How can one binder suit a surface that mixes oily rings with charged groups? The target, an MmcQ/YjbR family DNA-binding protein from Bacteroidales, presents aromatic side chains on loops beside strands bearing lysine and arginine. Covering nonpolar surface is generally favorable, but polar groups that lose their water need new partners.

Target sequence: MVIFTESLNIEEVRDYCLAKPFVTEDMPFGDGYVTFRIAGKIFCCLPLARGRIVQLKWNPDEFDDVVETYSYVCQAWHWHKRHMIQFDFDESPIPDSVVQMLIDRSYQYVKGRLTKRQKAELGL

Starting nanobody sequence: QVQLQESGGGLVQAGGSLRLSCAASGNTVSDYSNGWYRQAPGKEREFVAAIVIDGITNYADSVKGRFTISRDNAKNTVYLQMNSLKPEDTAVYYCASDMGEYWGQGTQVTVSS

Folding the sequences together gives this model.
Amino acid sequence: MVIFTESLNIEEVRDYCLAKPFVTEDMPFGDGYVTFRIAGKIFCCLPLARGRIVQLKWNPDEFDDVVETYSYVCQAWHWHKRHMIQFDFDESPIPDSVVQMLIDRSYQYVKGRLTKRQKAELGL
Amino acid sequence: QVQLQESGGGLVQAGGSLRLSCAASGNTVSDYSNGWYRQAPGKEREFVAAIVIDGITNYADSVKGRFTISRDNAKNTVYLQMNSLKPEDTAVYYCASDMGEYWGQGTQVTVSS
């Protein structure tokens, strides 16, 4: 019998992303990077080869607020400045509700920026 | 508005080399991840190579050791050096920026035996 902790892990983050409407999963860099998209637009990336890190697309106008509010949130590696945030489960415990809220905000931000055509194709 | 334009494709014999270029406008290539993908007739588009902002590269297993991705920030251009080409490398090659959020029109590479 495997006993799971109550904290989210990388597989639970993957499952949470995939449970959202219209989400697809792909590996655009080959090894070790999993991305989650809506209508081809990324909202979440898991750089699995680098550790237990979640990277989320973010409204750059809200970047300073989120990094000031949550000490474990910072600029995502390898991404355009202020357009992605990240957190690392190995550096800090993070409440499950905060993880889910950050993913939700990322998803809603990207969904809200879809074109009229993309929204219509998804029934939005 | 980000625009990507591939060039450098053509016909080459097996064992030969080509260098593909992806000229970018509307962005700075060092500020984004960049990648190359390819699509052979009747097949799905597949990953070839990527270079991220910090210069870390990643390659599909089928091209490792033969292909090299690089960029020239002064020319705002990403390159794919393709060596030891095989007929299986025949495809339309696409450059992409920001993990596939922006795409070029593609350039044909044909490798004859």

All structures and binding effects here are model predictions, and experiments could show otherwise. Residues are numbered sequentially along each chain, without an antibody numbering scheme. Every substitution is made in the binder, on the running best, which is initially the starting nanobody.

Problem. Binder N58, in CDR2, only grazes target F29 and D31. What does N58I do?

Solution. Computed binding goes up sharply. I58 packs against target F29 and Y33, while binder F47 loses target P28 and binder D98 loses its salt bridge to target K57. Covering aromatic rings with a hydrocarbon side chain probably outweighs those losses. N58I joins the running best.

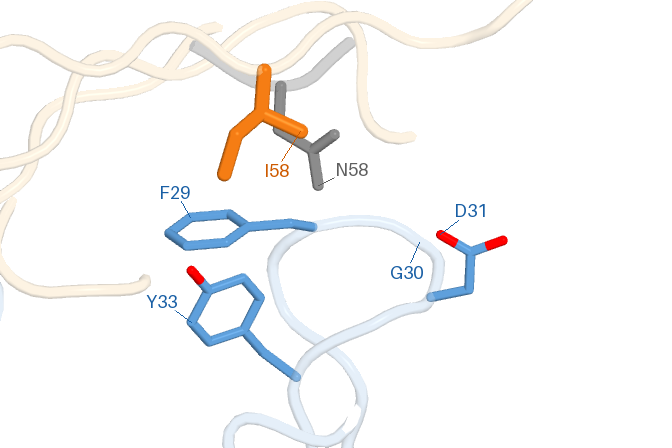
N58I beside target F29, G30, D31 and Y33, with the old side chain gray, the new one orange and target residues blue. Throughout, dashed lines are the polar contacts of just the one model drawn; the text goes by what most predictions agree on, which may be fewer bonds.

Problem. In CDR1, binder S33 lightly brushes target F29. How does S33T fare?

Solution. Computed binding holds steady, so serine stays. T33 rests against target F29, but binder V52 loses its contact with that ring, perhaps an even exchange.

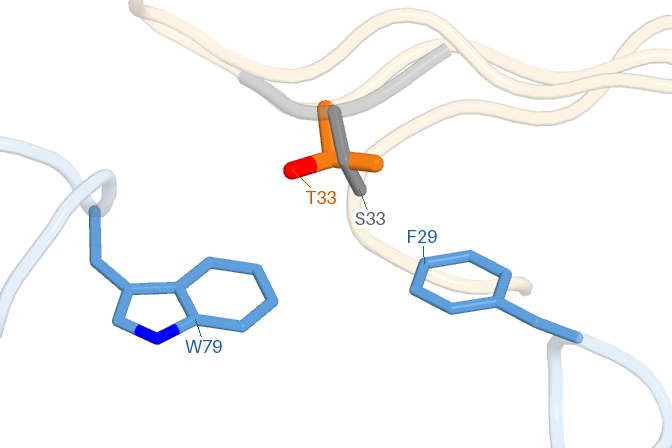
S33T with target F29 and W79.

Problem. Binder Y102, in CDR3, scarcely reaches target K41. What follows from Y102F?

Solution. Computed binding is essentially unchanged. F102 is just as marginal a neighbor of target K41, suggesting that the hydroxyl contributes little. The running best keeps tyrosine.

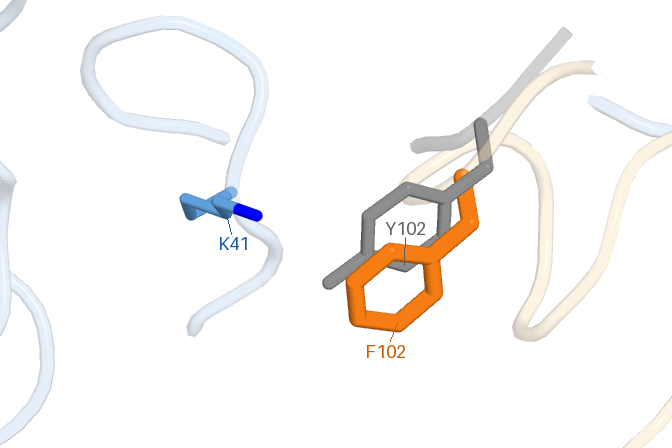
Y102F beside target K41.

Problem. S33G removes the binder side chain that skims target F29. Does that matter?

Solution. Computed binding stays level, and the variant is set aside. G33 still skims target F29. Binder S30 takes over from binder I53 against target W79, while binder Y32 gains a hydrogen bond to target Q55 and contact with target H78, a rearrangement with no apparent net benefit.

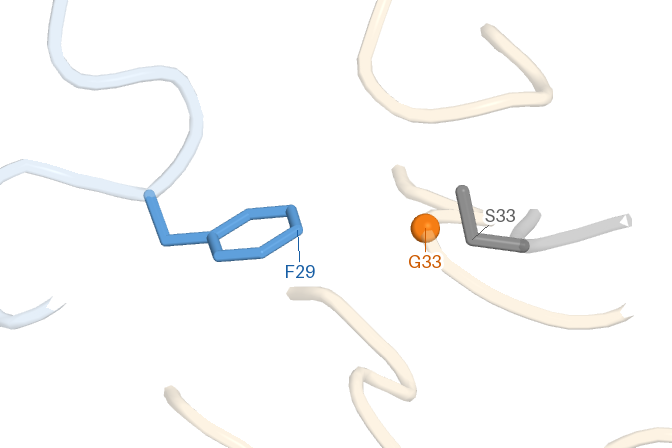
S33G beside target F29.

Problem. Binder V52, in CDR2, lies against target F29 and H78. What happens with V52F?

Solution. Computed binding goes up. F52 keeps both neighbors and also reaches target Y33, although binder Y37 stops packing against target P28. The larger ring probably fills this aromatic patch more fully. V52F is carried forward.

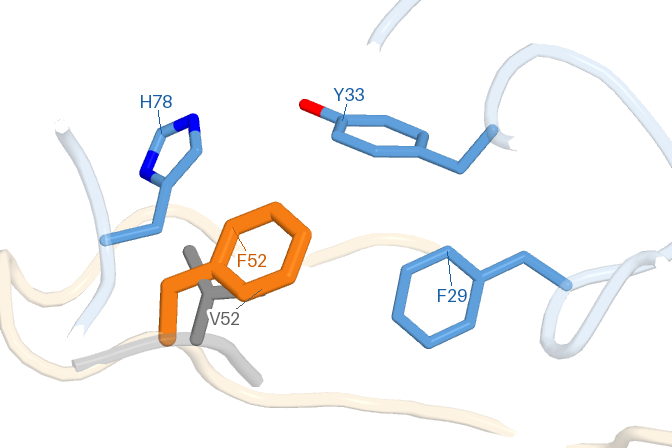
V52F among target F29, Y33 and H78.

Problem. With binder F52 in place, binder S33 has no consistent target contact. What does S33T do in this setting?

Solution. There is no appreciable change in computed binding. T33 hydrogen-bonds to the backbone of target H78, and binder Y37 again packs against target P28. These contacts do not explain the flat result, and serine is retained.

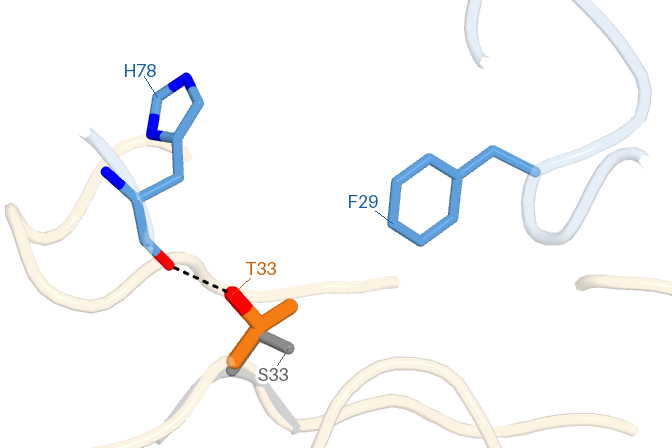
S33T with target F29 and H78.

Problem. Binder F52 contacts target F29, Y33 and H78, and its CDR2 neighbor D54 hydrogen-bonds to that histidine. What is the effect of F52Y+D54N?

Solution. Computed binding goes down, and neither substitution is kept. N54 preserves the hydrogen bond, but Y52 loses target Y33, which binder M99 now touches. The added hydroxyl may fit poorly, or the lost charge may matter; this pair cannot distinguish the two.

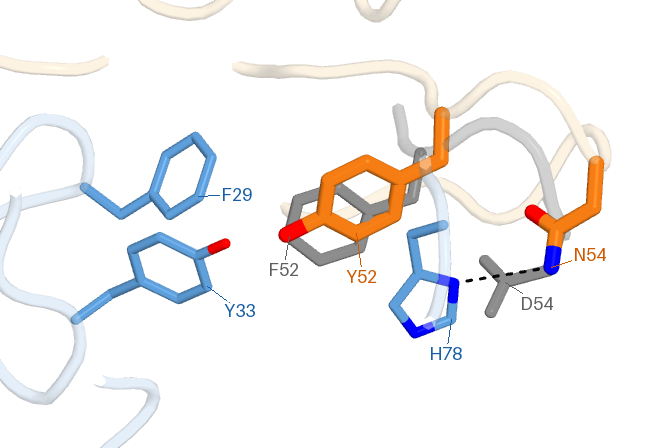
F52Y+D54N with target F29, Y33 and H78.

Problem. Binder D31, in CDR1, rests on target H80. Binder E101, in CDR3, packs against target K41 and I42, hydrogen-bonds to the latter's backbone and forms a salt bridge with target K57. How does D31S+E101L fare?

Solution. Computed binding goes down steeply. S31 only grazes target H80, and L101 trades all of glutamate's interactions for contact with target G40. Packing also shifts around target Y33, H78 and H80. Leucine's lack of charge and polar atoms is a plausible cause, though this variant alone cannot assign blame. The running best stands.

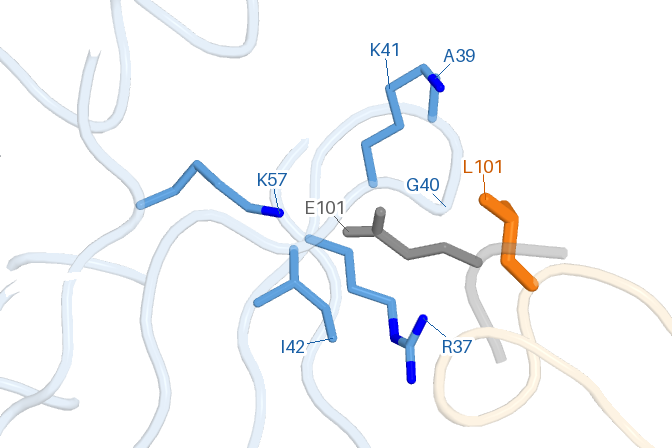
E101L with target R37, G40, K41, I42 and K57.

Problem. In the running best, CDR3 residue D98 makes only glancing contact with target I42 and W79. What does D98N do?

Solution. Computed binding goes up, and D98N is adopted. The contacts offer no clear reason: N98 touches the same residues just as lightly, while binder Y32 loses target H80 and binder M99 loses target I42. Possibly a neutral amide is cheaper to shield from water than a carboxylate with no salt bridge.

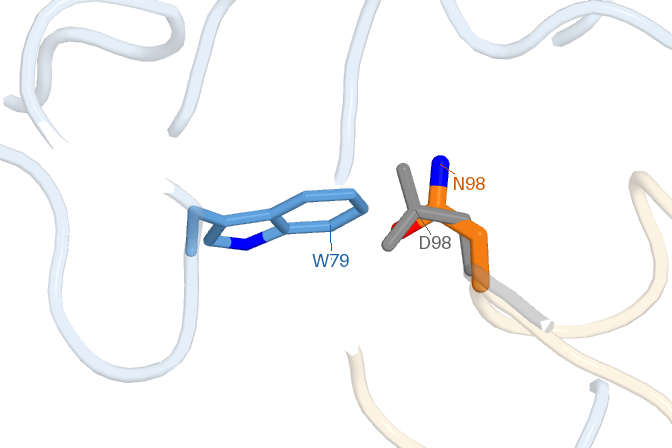
D98N beside target W79.

Problem. Binder M99, in CDR3, nestles among target P28, F29, C45 and W79, and its backbone hydrogen-bonds to target R37. What comes of M99E?

Solution. Computed binding goes down by a wide margin. E99 keeps the backbone bond and target W79 and adds target I42, but loses target P28, F29 and C45. Binder E101 also loses its hold on target I42. A charge probably suits this largely nonpolar pocket poorly, so methionine remains.

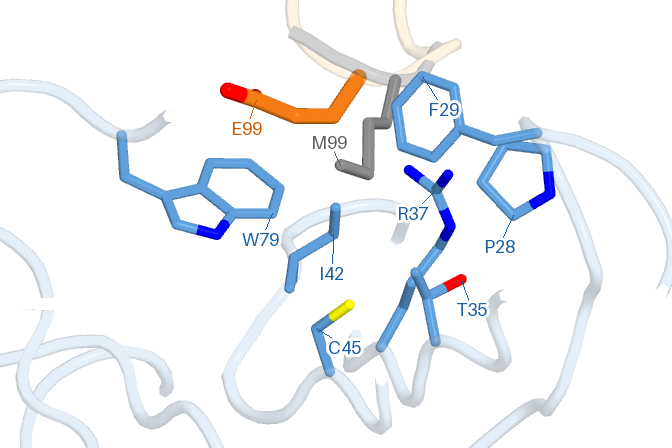
M99E among target P28, F29, R37, I42, C45 and W79.

Problem. Binder E101 engages target K41, I42 and K57 through packing, hydrogen bonding and charge. What happens with E101Y alone?

Solution. Computed binding goes down sharply, and glutamate stays. Y101 lies against target G40, with neither the salt bridge nor the backbone hydrogen bond. A large neutral ring apparently cannot replace the carboxylate, even with added packing elsewhere on target H78 and I42.

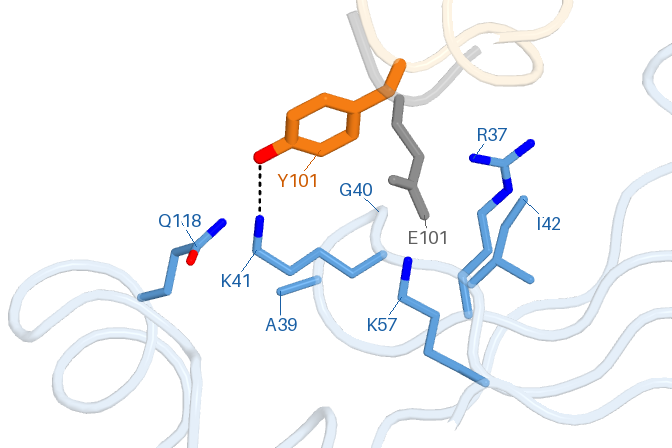
E101Y with target R37, G40, K41, I42 and K57.

Problem. Binder F52 spans target F29, Y33 and H78, while binder E101 holds target K41, I42 and K57. How does F52L+E101N compare with the running best?

Solution. Computed binding goes far down. L52 no longer reaches target Y33, and N101 merely brushes target R37, G40, K41 and I42. Asparagine is polar, but probably too short, as well as uncharged, to stand in for glutamate. Either substitution could contribute, and both are dropped.

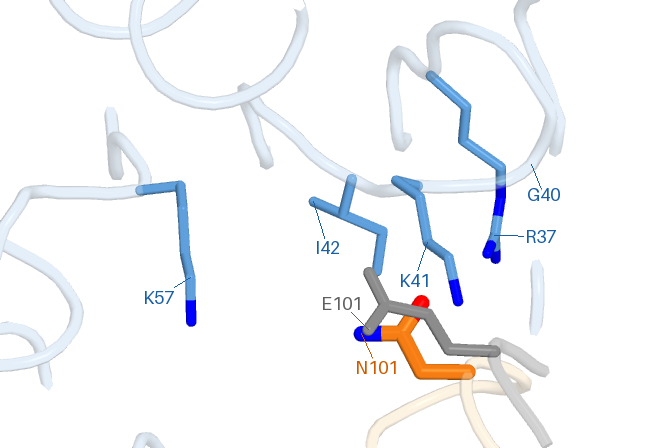
E101N with target R37, G40, K41, I42 and K57.

Problem. Binder D31 sits against target H80. What does D31S do by itself?

Solution. Computed binding is about the same, so aspartate stays. S31 maintains contact with target H80, and binder Y32 regains it. The charge seems dispensable here, which points to E101L as the likelier cause of the earlier fall with D31S+E101L.

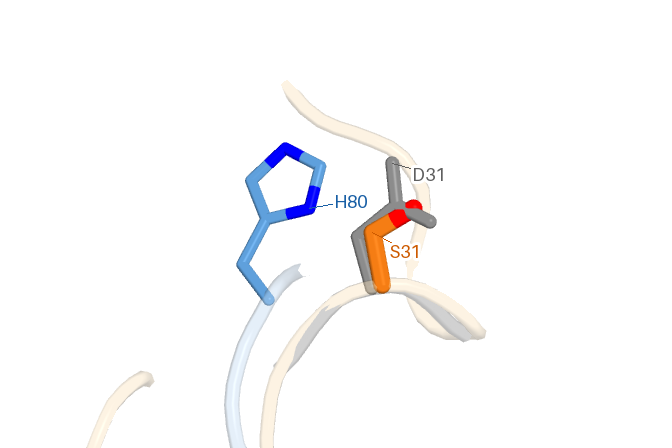
D31S beside target H80.

Problem. Binder I58 leans on target F29, and binder E101 interacts with target K41, I42 and K57. What follows from I58S+E101Q?

Solution. Computed binding goes down greatly, and the variant is discarded. Its placement on the target is too uncertain for contacts to be read. On chemical grounds, serine gives up nonpolar surface and glutamine gives up charge, but their shares are unknown.

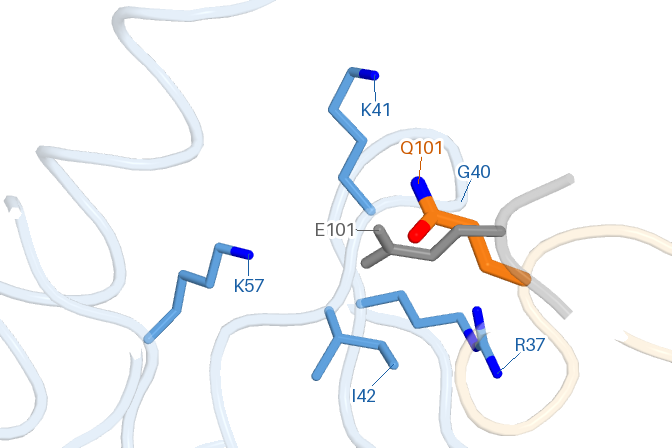
E101Q with target R37, G40, K41, I42 and K57.

Problem. Binder I58 contacts target F29. With V52F and D98N now present, what does restoring asparagine through I58N do?

Solution. Computed binding goes down steeply. N58 hydrogen-bonds to the backbone of target F29 instead of packing against the residue, and binder E101 loses its salt bridge to target K57. The new bond and extra packing elsewhere seem poor compensation for nonpolar contact here. Isoleucine stays.

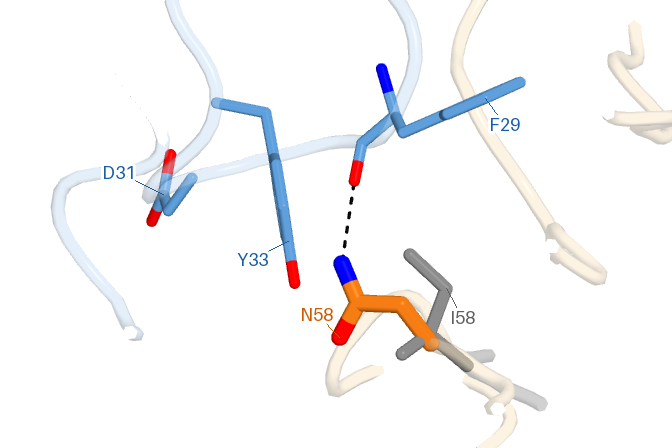
I58N with target F29, D31 and Y33.

Problem. In CDR2, binder I53 lies against target H78, W79 and H80, while binder I56 just brushes target H78. What is the effect of I53N+I56L?

Solution. Computed binding goes up, and both substitutions enter the running best. N53 keeps target H78 and hydrogen-bonds to the backbone of target W79, L56 remains peripheral, and binder Y32 regains target H80. The new hydrogen bond may help, but neither substitution is tested alone.

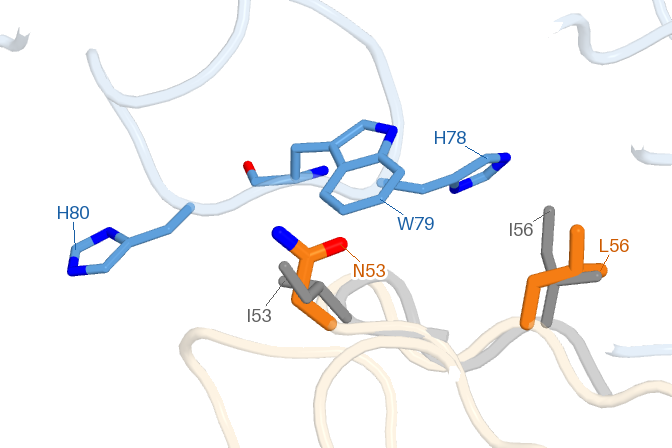
I53N+I56L with target H78, W79 and H80.

Problem. Binder G100, in CDR3, makes faint contact with target R37. How does G100E fare?

Solution. Computed binding goes down sharply, so glycine is retained. E100 forms a salt bridge with target R37 but also approaches the negatively charged target D26. Binder M99 loses its backbone bond to target R37, and binder E101 loses target K41. Repulsion and a disturbed loop probably cost more than the salt bridge returns.

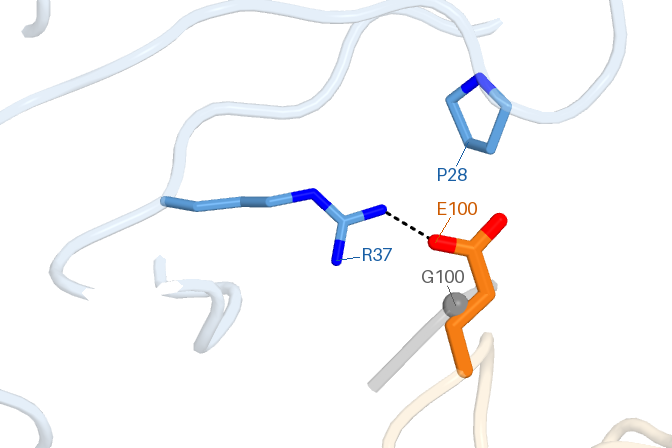
G100E beside target P28 and R37.

Problem. Binder I58 covers target F29, and binder E101 meets target K41, I42 and K57. What happens with I58L+E101G?

Solution. Computed binding goes down a long way, leaving the running best unchanged. No reliable arrangement of the complex emerges. Losing the carboxylate would fit the other results at binder position 101, though leucine's different branching may also matter.

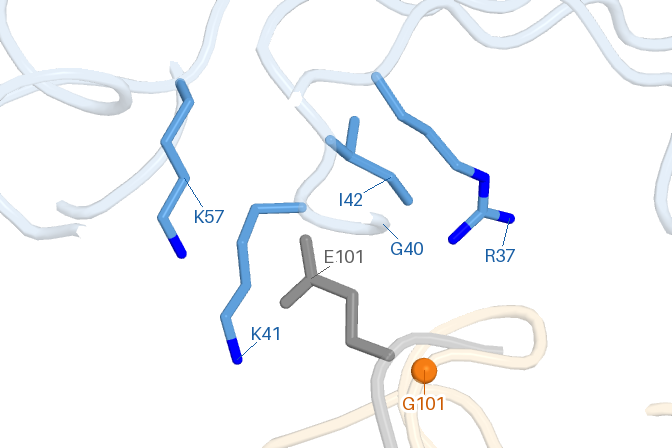
E101G with target R37, G40, K41, I42 and K57.

The best design overall carries V52F+I53N+I56L+N58I+D98N. Its computed binding is far above that of the start, and its interface is predicted with confidence.

Final sequence: QVQLQESGGGLVQAGGSLRLSCAASGNTVSDYSNGWYRQAPGKEREFVAAIFNDGLTIYADSVKGRFTISRDNAKNTVYLQMNSLKPEDTAVYYCASNMGEYWGQGTQVTVSS

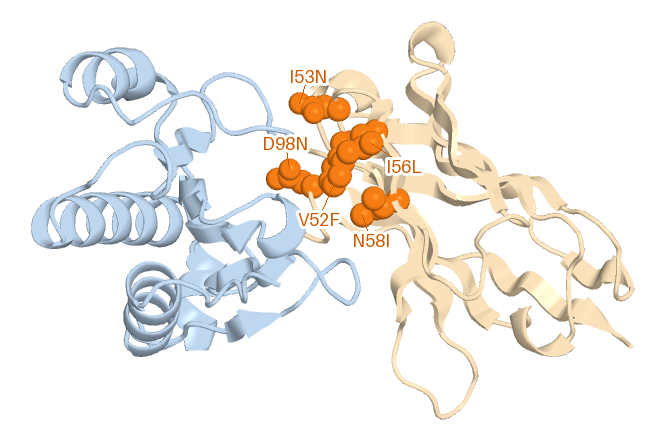
The whole final complex, with the target pale blue, the binder pale orange and side chains that differ from the start as orange spheres.

The predictions favor a binder that surrounds target F29 with nonpolar side chains. Binder position 58 prefers isoleucine to asparagine, position 52 benefits from a phenylalanine that also reaches target Y33 and H78, and methionine at 99 spans target P28, F29 and W79. Binder Y37, F47 and A50 complete this patch.

Beside it, the predictions favor glutamate at binder position 101, paired with target K57 and the backbone of target I42; every variant replacing it fares far worse. Neutral asparagine is preferred to aspartate at binder position 98. Along the target's H78 to H80 loop, binder N53 and D54 supply hydrogen bonds, although the evidence supports N53 only together with L56. The small changes tried at binder positions 31, 33 and 102 make little difference on their own.

The changes to avoid, according to the predictions, are a small polar residue at binder position 58, glutamate at 99 or 100, loss of glutamate at 101, and F52Y+D54N. A new hydrogen bond or salt bridge does not guarantee better computed binding, especially when it displaces existing packing or brings like charges together.